The surface covered by the binder was made mostly of loops: one rich in asparagine, a stretch running from a histidine to a pair of glutamates, and a proline-containing turn, with short pieces of helix alongside. It belonged to an Arm DNA-binding domain-containing protein from Flavobacteriaceae, and the binder was a 122-residue nanobody. All structures were generated by a model, and binding effects were predicted from them rather than measured.

Target sequence: MTSNAKIVLRKKPNKNGLYPLAIRISKNRHSNYHYIGHYIELEYWDEKNIRVRKSHPNAANLNNLLVKKLSEANKMLMDLQAEKTRFIIKSY

Starting nanobody: EVQLQASGGGFVQPGGSLRLSCAASGATSNTYRAGWFRQAPGKEREFVSAIRVSGGTKHYYADSVKGRFTISRDNSKNTVYLQMNSLRAEDTATYYCAWMDKNNSYGYYDYWGQGTQVTVSS

Here is the predicted structure of the unmutated complex.
């Protein structure tokens, strides 16, 4: 079982020409996206460092939110793994 | 609160040109981005062009209008323009201007004008 979470900028803009920030959750070769409700112009995305460039007026707040949302996703994945471990132990 | 007045629409033959204006009044000091949108009867509103005025000037265009339309602003006025050249029948629509405040990162525009009609026909 393989699961991970990653901050991404989705490459399909909304109807206003702005791109949504999301957490991609990958599980068993399938991906789902949790959209955080915030959008930026494409040039503000630093794909190498996986963050909003500091030249963006809201960069600090957006990057703090992204870290928080990633942490929440990782906690959820850890809790699911712990549940599966407890279920396996109970079966024996 | 911001009020927007779009103007400059009209009737023009294919290949012709029009210049739209969007004048803003009220509490305009927090502008991040201004945009133009259009809606033809029976269709959804679509993005046309935008100019970002905070964090450095940038210009944005829908693929369907690149090379034909130019967005600009008057540095001394709260007015944004859309120069439309090489107009085609499919450009026929009501054109709306919209403004987005600073710190709005929710992907929508805060204020909308009433629209100005552009009709391109032989």
């Amino acid at each position: 079982m393989t699961s991970n979470a990653k901050i991404v900028l989705r490459k399909k803009p909304n109807k206003n020409g702005l791109y949504p920030l999301a957490i991609r959750i990958s599980k068993n070769r399938h991906s789902n996206y949790h959209y955080i409700g915030h959008y930026i112009e494409l040039e503000y995305w630093d794909e190498k460092n996986i963050r909003v460039r500091k030249s963006h007026p809201n960069a600090a707040n957006l990057n703090n939110l992204l870290v928080k949302k990633l942490s929440e996703a990782n906690k959820m994945l850890m809790d699911l793994q712990a549940e599966k471990t407890r279920f396996i132990i109970k079966s024996y | 609160e911001v009020q927007l007045q779009a103007s400059g629409g009209g009737f023009v033959q294919p290949g012709g040109s029009l210049r739209l204006s969007c004048a803003a009044s009220g509490a305009t000091s927090n502008t991040y981005r201004a945009g133009w949108f259009r809606q033809a009867p029976g269709k959804e509103r679509e993005f046309v062009s935008a100019i970002r005025v905070s964090g450095g000037t940038k210009h944005y265009y829908a693929d369907s209008v690149k090379g034909r339309f130019t967005i600009s602003r008057d540095n001394s006025k709260n007015t944004v323009y859309l120069q439309m050249n090489s107009l085609r029948a499919e450009d026929t629509a009501t054109y709306y201007c919209a403004w987005m405040d600073k710190n709005n990162s929710y992907g929508y525009y805060d204020y909308w004008g009433q629209g100005t009609q552009v009709t391109v026909s032989s």

Residues were numbered sequentially along each chain, not by an antibody scheme. Initially, the nanobody's Tyr32 and Arg33 (CDR1) met target Glu41, while its Arg52 (CDR2) and framework Tyr60 engaged target Glu43. Its CDR3 lay against target Asn14, Asn16, His38 and Tyr39, and framework Phe37 and Phe47 also touched Asn16. Each mutant was compared with the parent sequence, the best design up to that point. Below, swapped positions are always the nanobody's.

The first mutant had lysine in place of Tyr32 and arginine in place of Ser105, and it scored far below the parent sequence. Tyr32 had hydrogen-bonded to target Glu41 and rested on Pro57, while Ser105 had bonded to target His38 and Tyr39. The model could not place the mutant reliably, leaving the new contacts unknown.

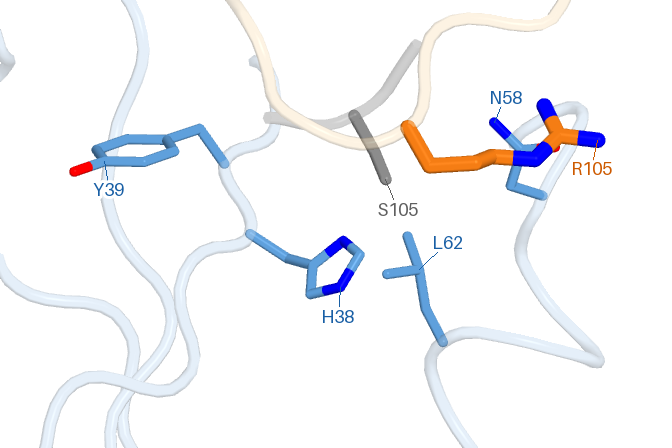
Arginine in place of Ser105, overlaid on the parent's pose near target His38 and Tyr39, with old side chains gray, new ones orange and target residues blue. The close-ups each come from a single predicted structure, whose polar contacts are dashed; a bond that most other predictions lack is treated as absent in the text.

With arginine in place of Met100 and phenylalanine in place of Asn103, predicted affinity rose. Both original residues had only grazed the target. Arg100 lay against target Leu18, hydrogen-bonded to the Tyr39 backbone and formed a salt bridge with Glu41, while Phe103 covered Pro57, a natural partner for an aromatic ring. Together these gains apparently outweighed the loss of Tyr32's hydrogen bond and Arg33's contact with Leu18. This mutant became the parent sequence.

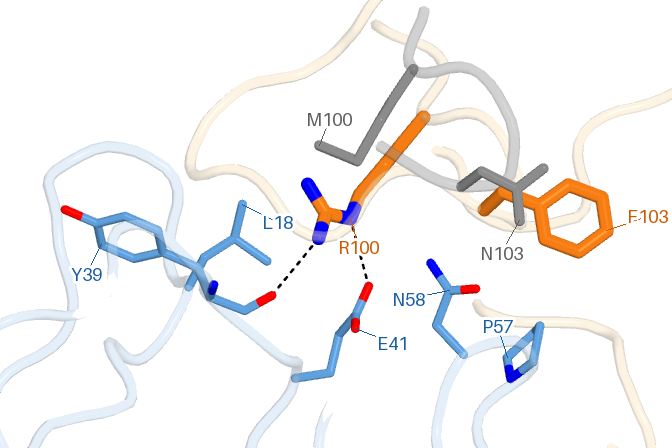
Arginine in place of Met100 and phenylalanine in place of Asn103, with target Leu18, Tyr39, Glu41 and Pro57.

Threonine in place of Ser105 and phenylalanine in place of Tyr106 gave a mutant that scored above its parent. Thr105 kept hydrogen bonds to target His38 and Tyr39 and the contact with Leu62, and added packing against His38 and Asn58, plausibly through its extra methyl group. Phe106 lay on His38 as tyrosine had. Both swaps were carried forward.

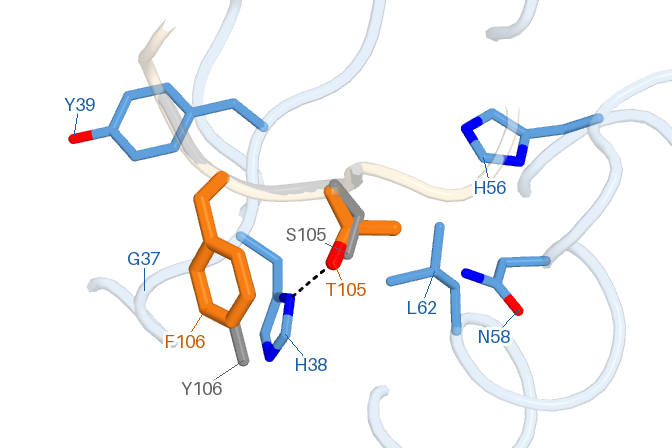
Threonine in place of Ser105 and phenylalanine in place of Tyr106, with target His38, Tyr39, Asn58 and Leu62.

Methionine in place of Ala34, with asparagine in place of Phe103, made the nanobody less likely to bind, by the model. Neither residue at position 34 held a lasting contact. Asn103 kept the backbone bond to target Asn58 but left Pro57 uncovered, and the nanobody's Lys58 came off Glu43. Losing the ring was a plausible cause.

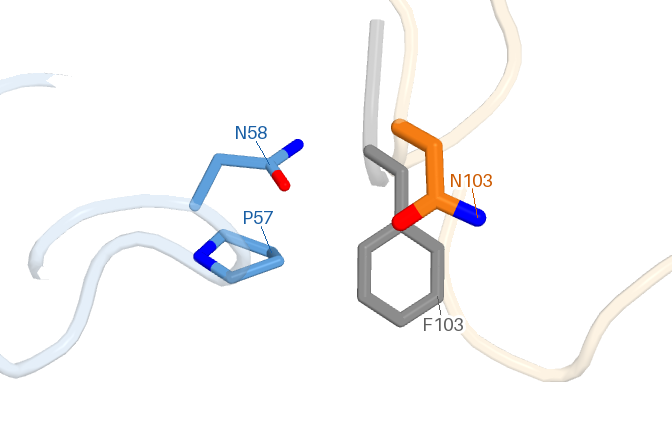
Asparagine in place of Phe103, beside target Pro57 and Asn58.

The fifth mutant combined phenylalanine in place of Tyr32, leucine in place of Lys58 and lysine in place of Tyr109. Predicted affinity fell sharply. In the parent, Tyr32 had no stable partner, Lys58 leaned on target Glu43 and Tyr109 lay against target Asn16. No dependable complex emerged to show which change mattered.

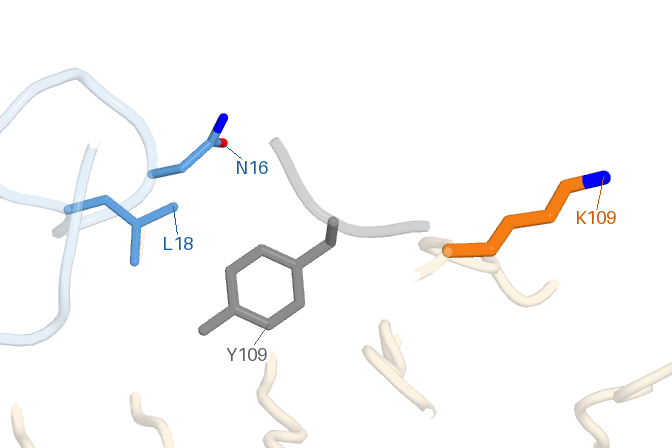
Lysine in place of Tyr109, overlaid on the parent's pose near target Asn16 and Leu18.

Isoleucine in place of Thr105, tyrosine in place of Phe106 and glutamate in place of Tyr108 together scored far below the parent sequence. Isoleucine lacked the hydroxyl that could bond to target His38, tyrosine restored an earlier ring against that histidine, and glutamate introduced charge where Tyr108 had brushed Asn16 and Leu18. With the mutant's position uncertain, the causes could not be separated.

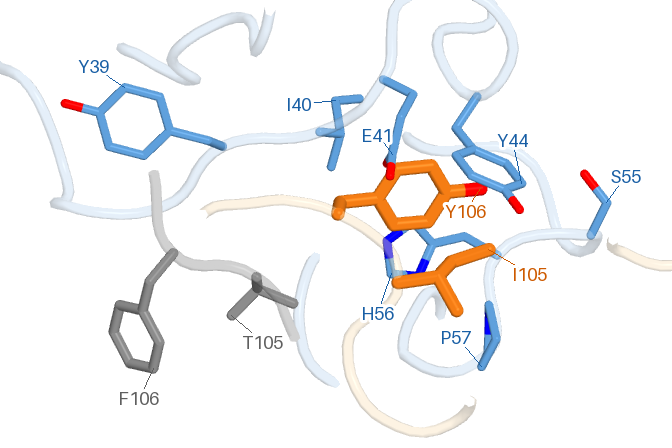
Isoleucine in place of Thr105 and tyrosine in place of Phe106, overlaid on the parent's pose with target Tyr39, Glu41, Tyr44 and Pro57.

The seventh mutant carried methionine in place of Ala34, methionine in place of Lys58 and leucine in place of Arg100, and the model judged it more likely to bind. Met34 made no lasting contact, Met58 only skimmed target Glu43, and Leu100 skimmed Leu18, giving up arginine's bonds to Tyr39 and Glu41. Phe103 also left Pro57. However, Tyr32 regained its hydrogen bond to Glu41, and Arg33 settled back on Leu18. A smaller, neutral residue at position 100 may have made room for CDR1, although no swap was isolated. All three entered the parent sequence.

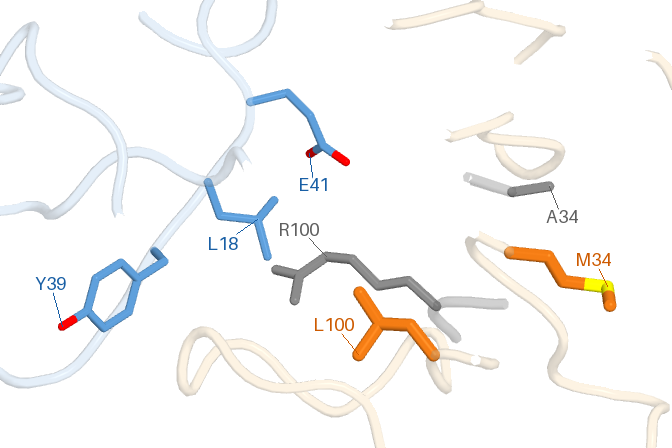
Leucine in place of Arg100 and methionine in place of Ala34, with target Leu18, Tyr39 and Glu41.

Given isoleucine in place of Leu100 and leucine in place of Phe106, the nanobody dropped steeply in predicted affinity. Position 100 touched target Leu18 lightly either way. Leu106, however, merely brushed Gly37, His38 and Tyr39 where phenylalanine had rested on His38, suggesting that the histidine was better matched by a flat ring.

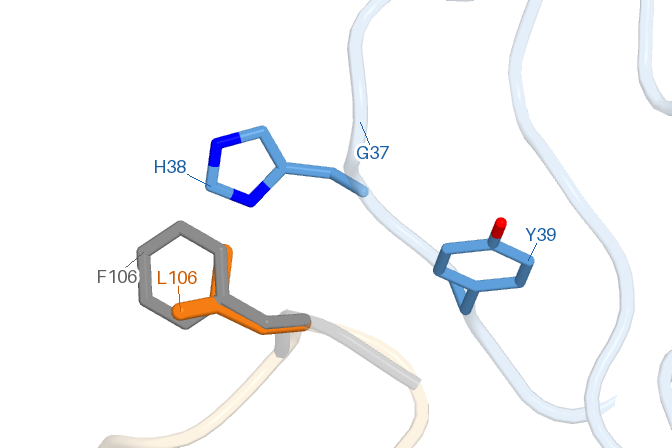
Leucine in place of Phe106, beside target Gly37, His38 and Tyr39.

Lysine in place of Tyr32, arginine in place of Thr105 and tyrosine in place of Gly107 left the nanobody much less likely to bind, by the model. The swaps disturbed contacts with target Glu41 and His38 and put a large side chain where Gly107's backbone had bonded to Asn14 and Asn16. Crowding was possible, but the model settled on no clear arrangement.

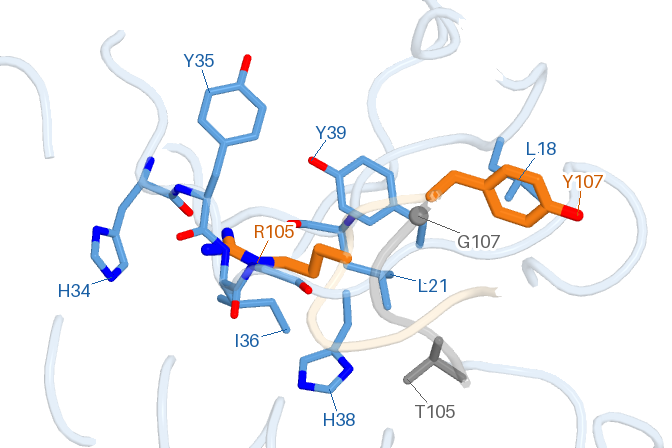
Tyrosine in place of Gly107 and arginine in place of Thr105, overlaid on the parent's pose with target Leu18, Gly37, His38 and Tyr39.

The tenth mutant, with leucine in place of Gly55 and leucine in place of Phe103, scored far below its parent. Gly55 had grazed target Tyr44, whereas Leu55 reached Pro57, and position 103 stayed marginal to target Asn58. These contacts did not explain the loss.

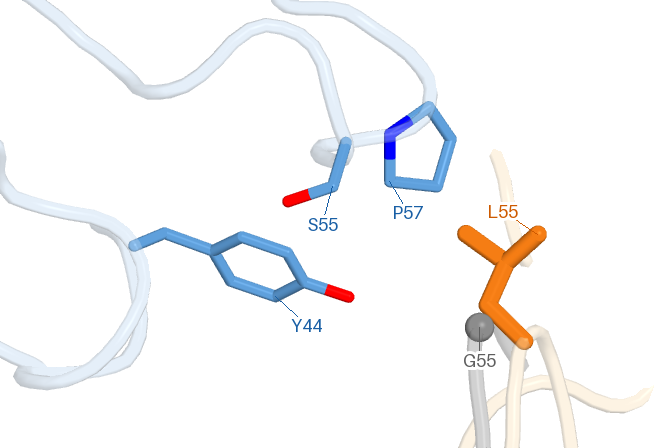
Leucine in place of Gly55, near target Tyr44, Ser55 and Pro57.

Predicted affinity fell heavily with glycine in place of Arg33 and leucine in place of Gly55. Gly33 retained nothing of arginine's salt bridge to target Glu41, bond to the Asn16 backbone or packing on Leu18. Leu55 met target Ser55, and the nanobody's Arg52 abandoned its bonds to Glu43 and Tyr44 for Glu41, perhaps filling the vacancy. Since both Leu55 mutants fared badly, the CDR2 loop may also have depended on glycine's flexibility.

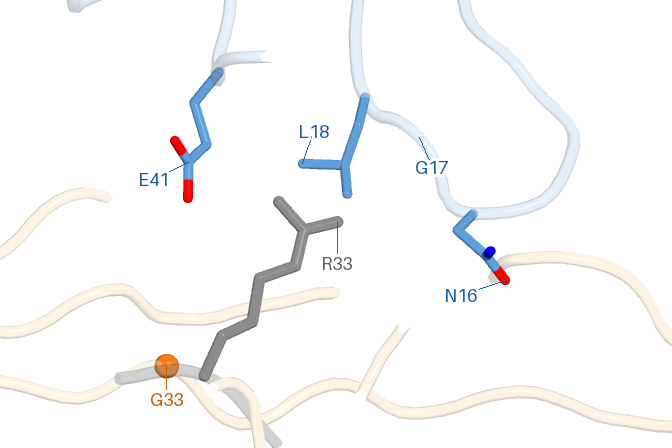
Glycine in place of Arg33, with target Asn16, Leu18 and Glu41.

Phenylalanine in place of Gly107 and glycine in place of Tyr109 yielded a mutant that scored well below the parent sequence. Both original residues had held target Asn16, one by its backbone and the other by its ring. Moving the bulk may have spoiled that fit, though no trustworthy complex was obtained.

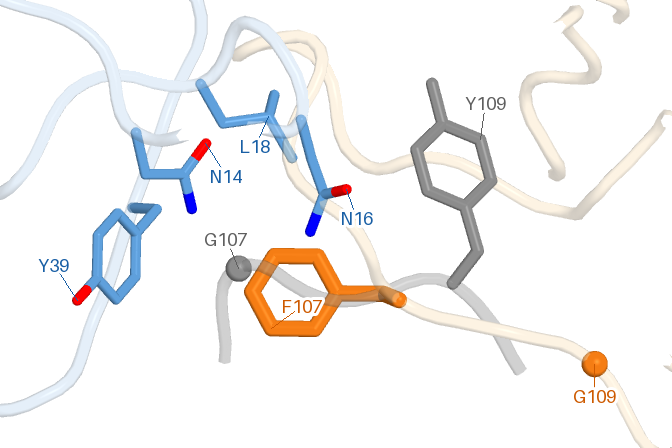
Phenylalanine in place of Gly107 and glycine in place of Tyr109, overlaid on the parent's pose near target Asn14 and Asn16.

With methionine in place of Ser54 and threonine in place of Gly107, binding became far less likely, by the model. Ser54 had only skirted target Tyr44 and Pro57, whereas Gly107 had bonded to Asn14 and Asn16. Like the other Gly107 mutants, this one could not be positioned reliably, hinting that even a modest side chain hindered the backbone's approach.

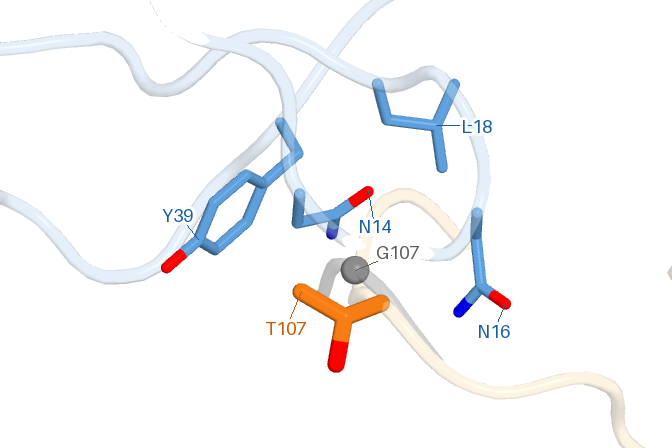
Threonine in place of Gly107, near target Asn14, Asn16 and Leu18.

The fourteenth mutant had tyrosine in place of Phe103 and serine in place of Tyr109, and its predicted affinity fell a long way. Phe103 had made little contact, so removing Tyr109's ring from target Asn16 seemed the likelier cause. The mutant's placement was too uncertain to confirm this.

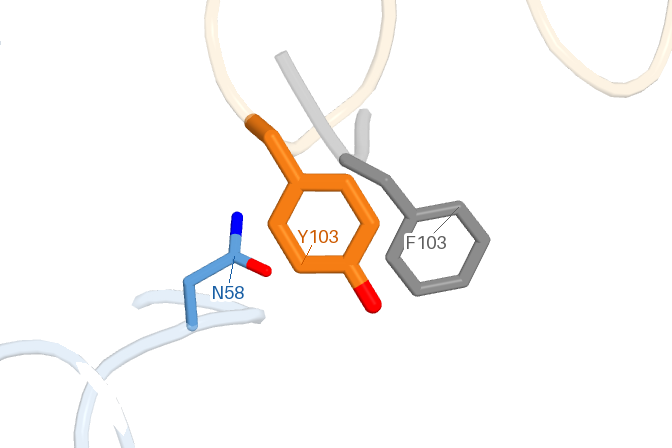
Tyrosine in place of Phe103, overlaid on the parent's pose beside target Asn58.

Arginine in place of Tyr32, together with asparagine in place of Met58, scored below the parent sequence. Arg32 exchanged tyrosine's hydrogen bond and packing on target Glu41 for a salt bridge while still touching Pro57, and the new asparagine bonded to Glu43. The contacts offered no clear explanation, although exposed polar pairs often gain little once displaced water is accounted for.

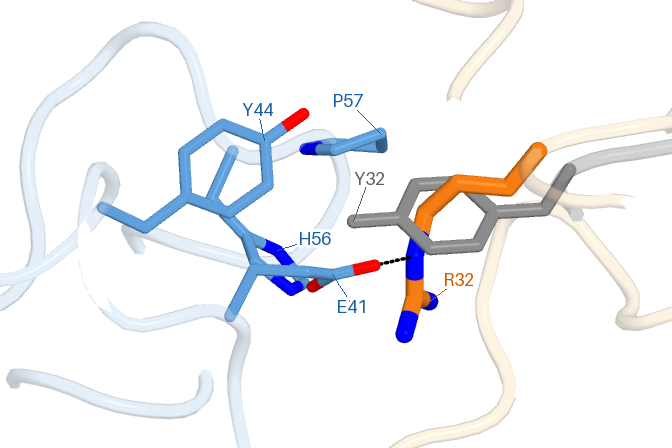
Arginine in place of Tyr32, with target Glu41, Tyr44 and Pro57.

A large fall in predicted affinity followed aspartate in place of Tyr32 and tyrosine in place of Phe106. Tyr106 still lay on target His38, but Asp32 lost Glu41 and Pro57 and only grazed Tyr44. The nanobody's Arg33 and Phe47 also came off Leu18 and Asn16, respectively. A short, negative side chain was probably a poor neighbour for the target's glutamates.

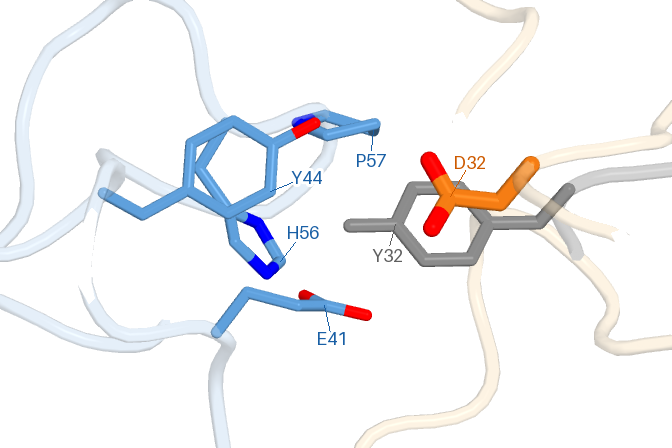
Aspartate in place of Tyr32, with target Glu41, Tyr44 and Pro57.

Valine in place of Tyr32, asparagine in place of Arg33 and tyrosine in place of Phe106 produced a mutant far less likely to bind, by the model. No credible complex was found. Position 106 kept a ring for target His38, but both CDR1 partners of Glu41 were shortened and the positive charge removed, which probably mattered more.

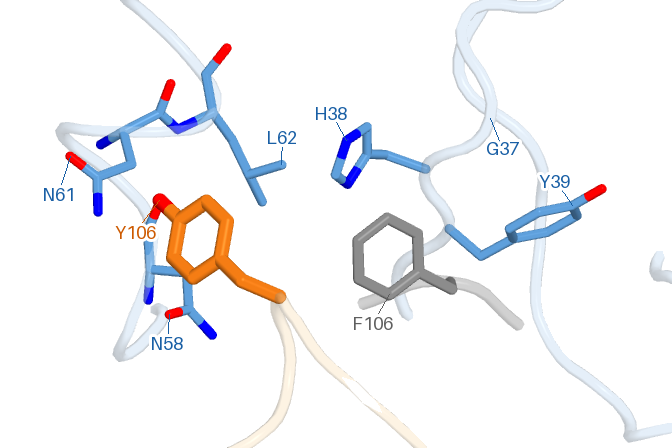
Tyrosine in place of Phe106, overlaid on the parent's pose near target Gly37, His38 and Tyr39.

The seventh mutant remained the best design, scoring far above the starting nanobody with a confidently modelled interface. It differed from the start by Met34, Met58, Leu100, Phe103, Thr105 and Phe106.

Final nanobody: EVQLQASGGGFVQPGGSLRLSCAASGATSNTYRMGWFRQAPGKEREFVSAIRVSGGTMHYYADSVKGRFTISRDNSKNTVYLQMNSLRAEDTATYYCAWLDKFNTFGYYDYWGQGTQVTVSS

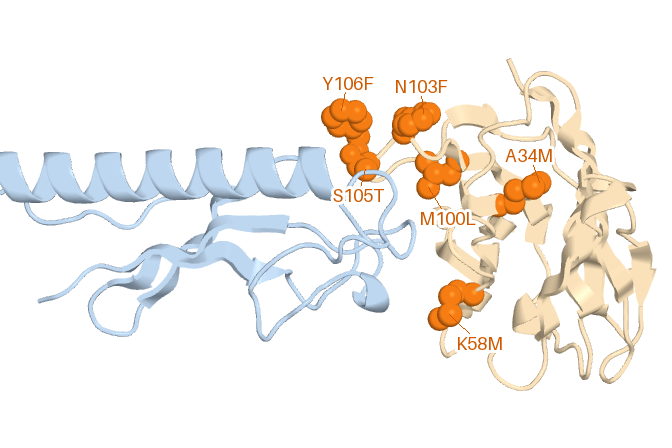
The whole final complex, with the target pale blue, the nanobody pale orange and the side chains that differ from the start as orange spheres.

Because swaps were always combined, the preferences at single positions remained inferences. The predictions favored meeting target Glu41 with tyrosine at nanobody position 32, which also covered Pro57, and arginine at 33, with a neutral leucine nearby at 100. Target Glu43 and Tyr44 were held by Arg52, with Tyr60 assisting at Glu43, though neither nanobody residue was varied. Around target His38 and Tyr39, the predictions favored a small hydroxyl-bearing residue at 105, preferably threonine, followed by an aromatic ring at 106. Target Asn14 and Asn16 were best approached by the bare backbone of Gly107, with Tyr109, Phe37 and Phe47 around Asn16. Phenylalanine was also preferred at 103, despite its slight final contact. The predictions argued against adding side chains at 55 or 107, putting arginine or isoleucine at 105, shortening Arg33, and removing the rings at 32, 106 or 109, even where a new salt bridge was on offer.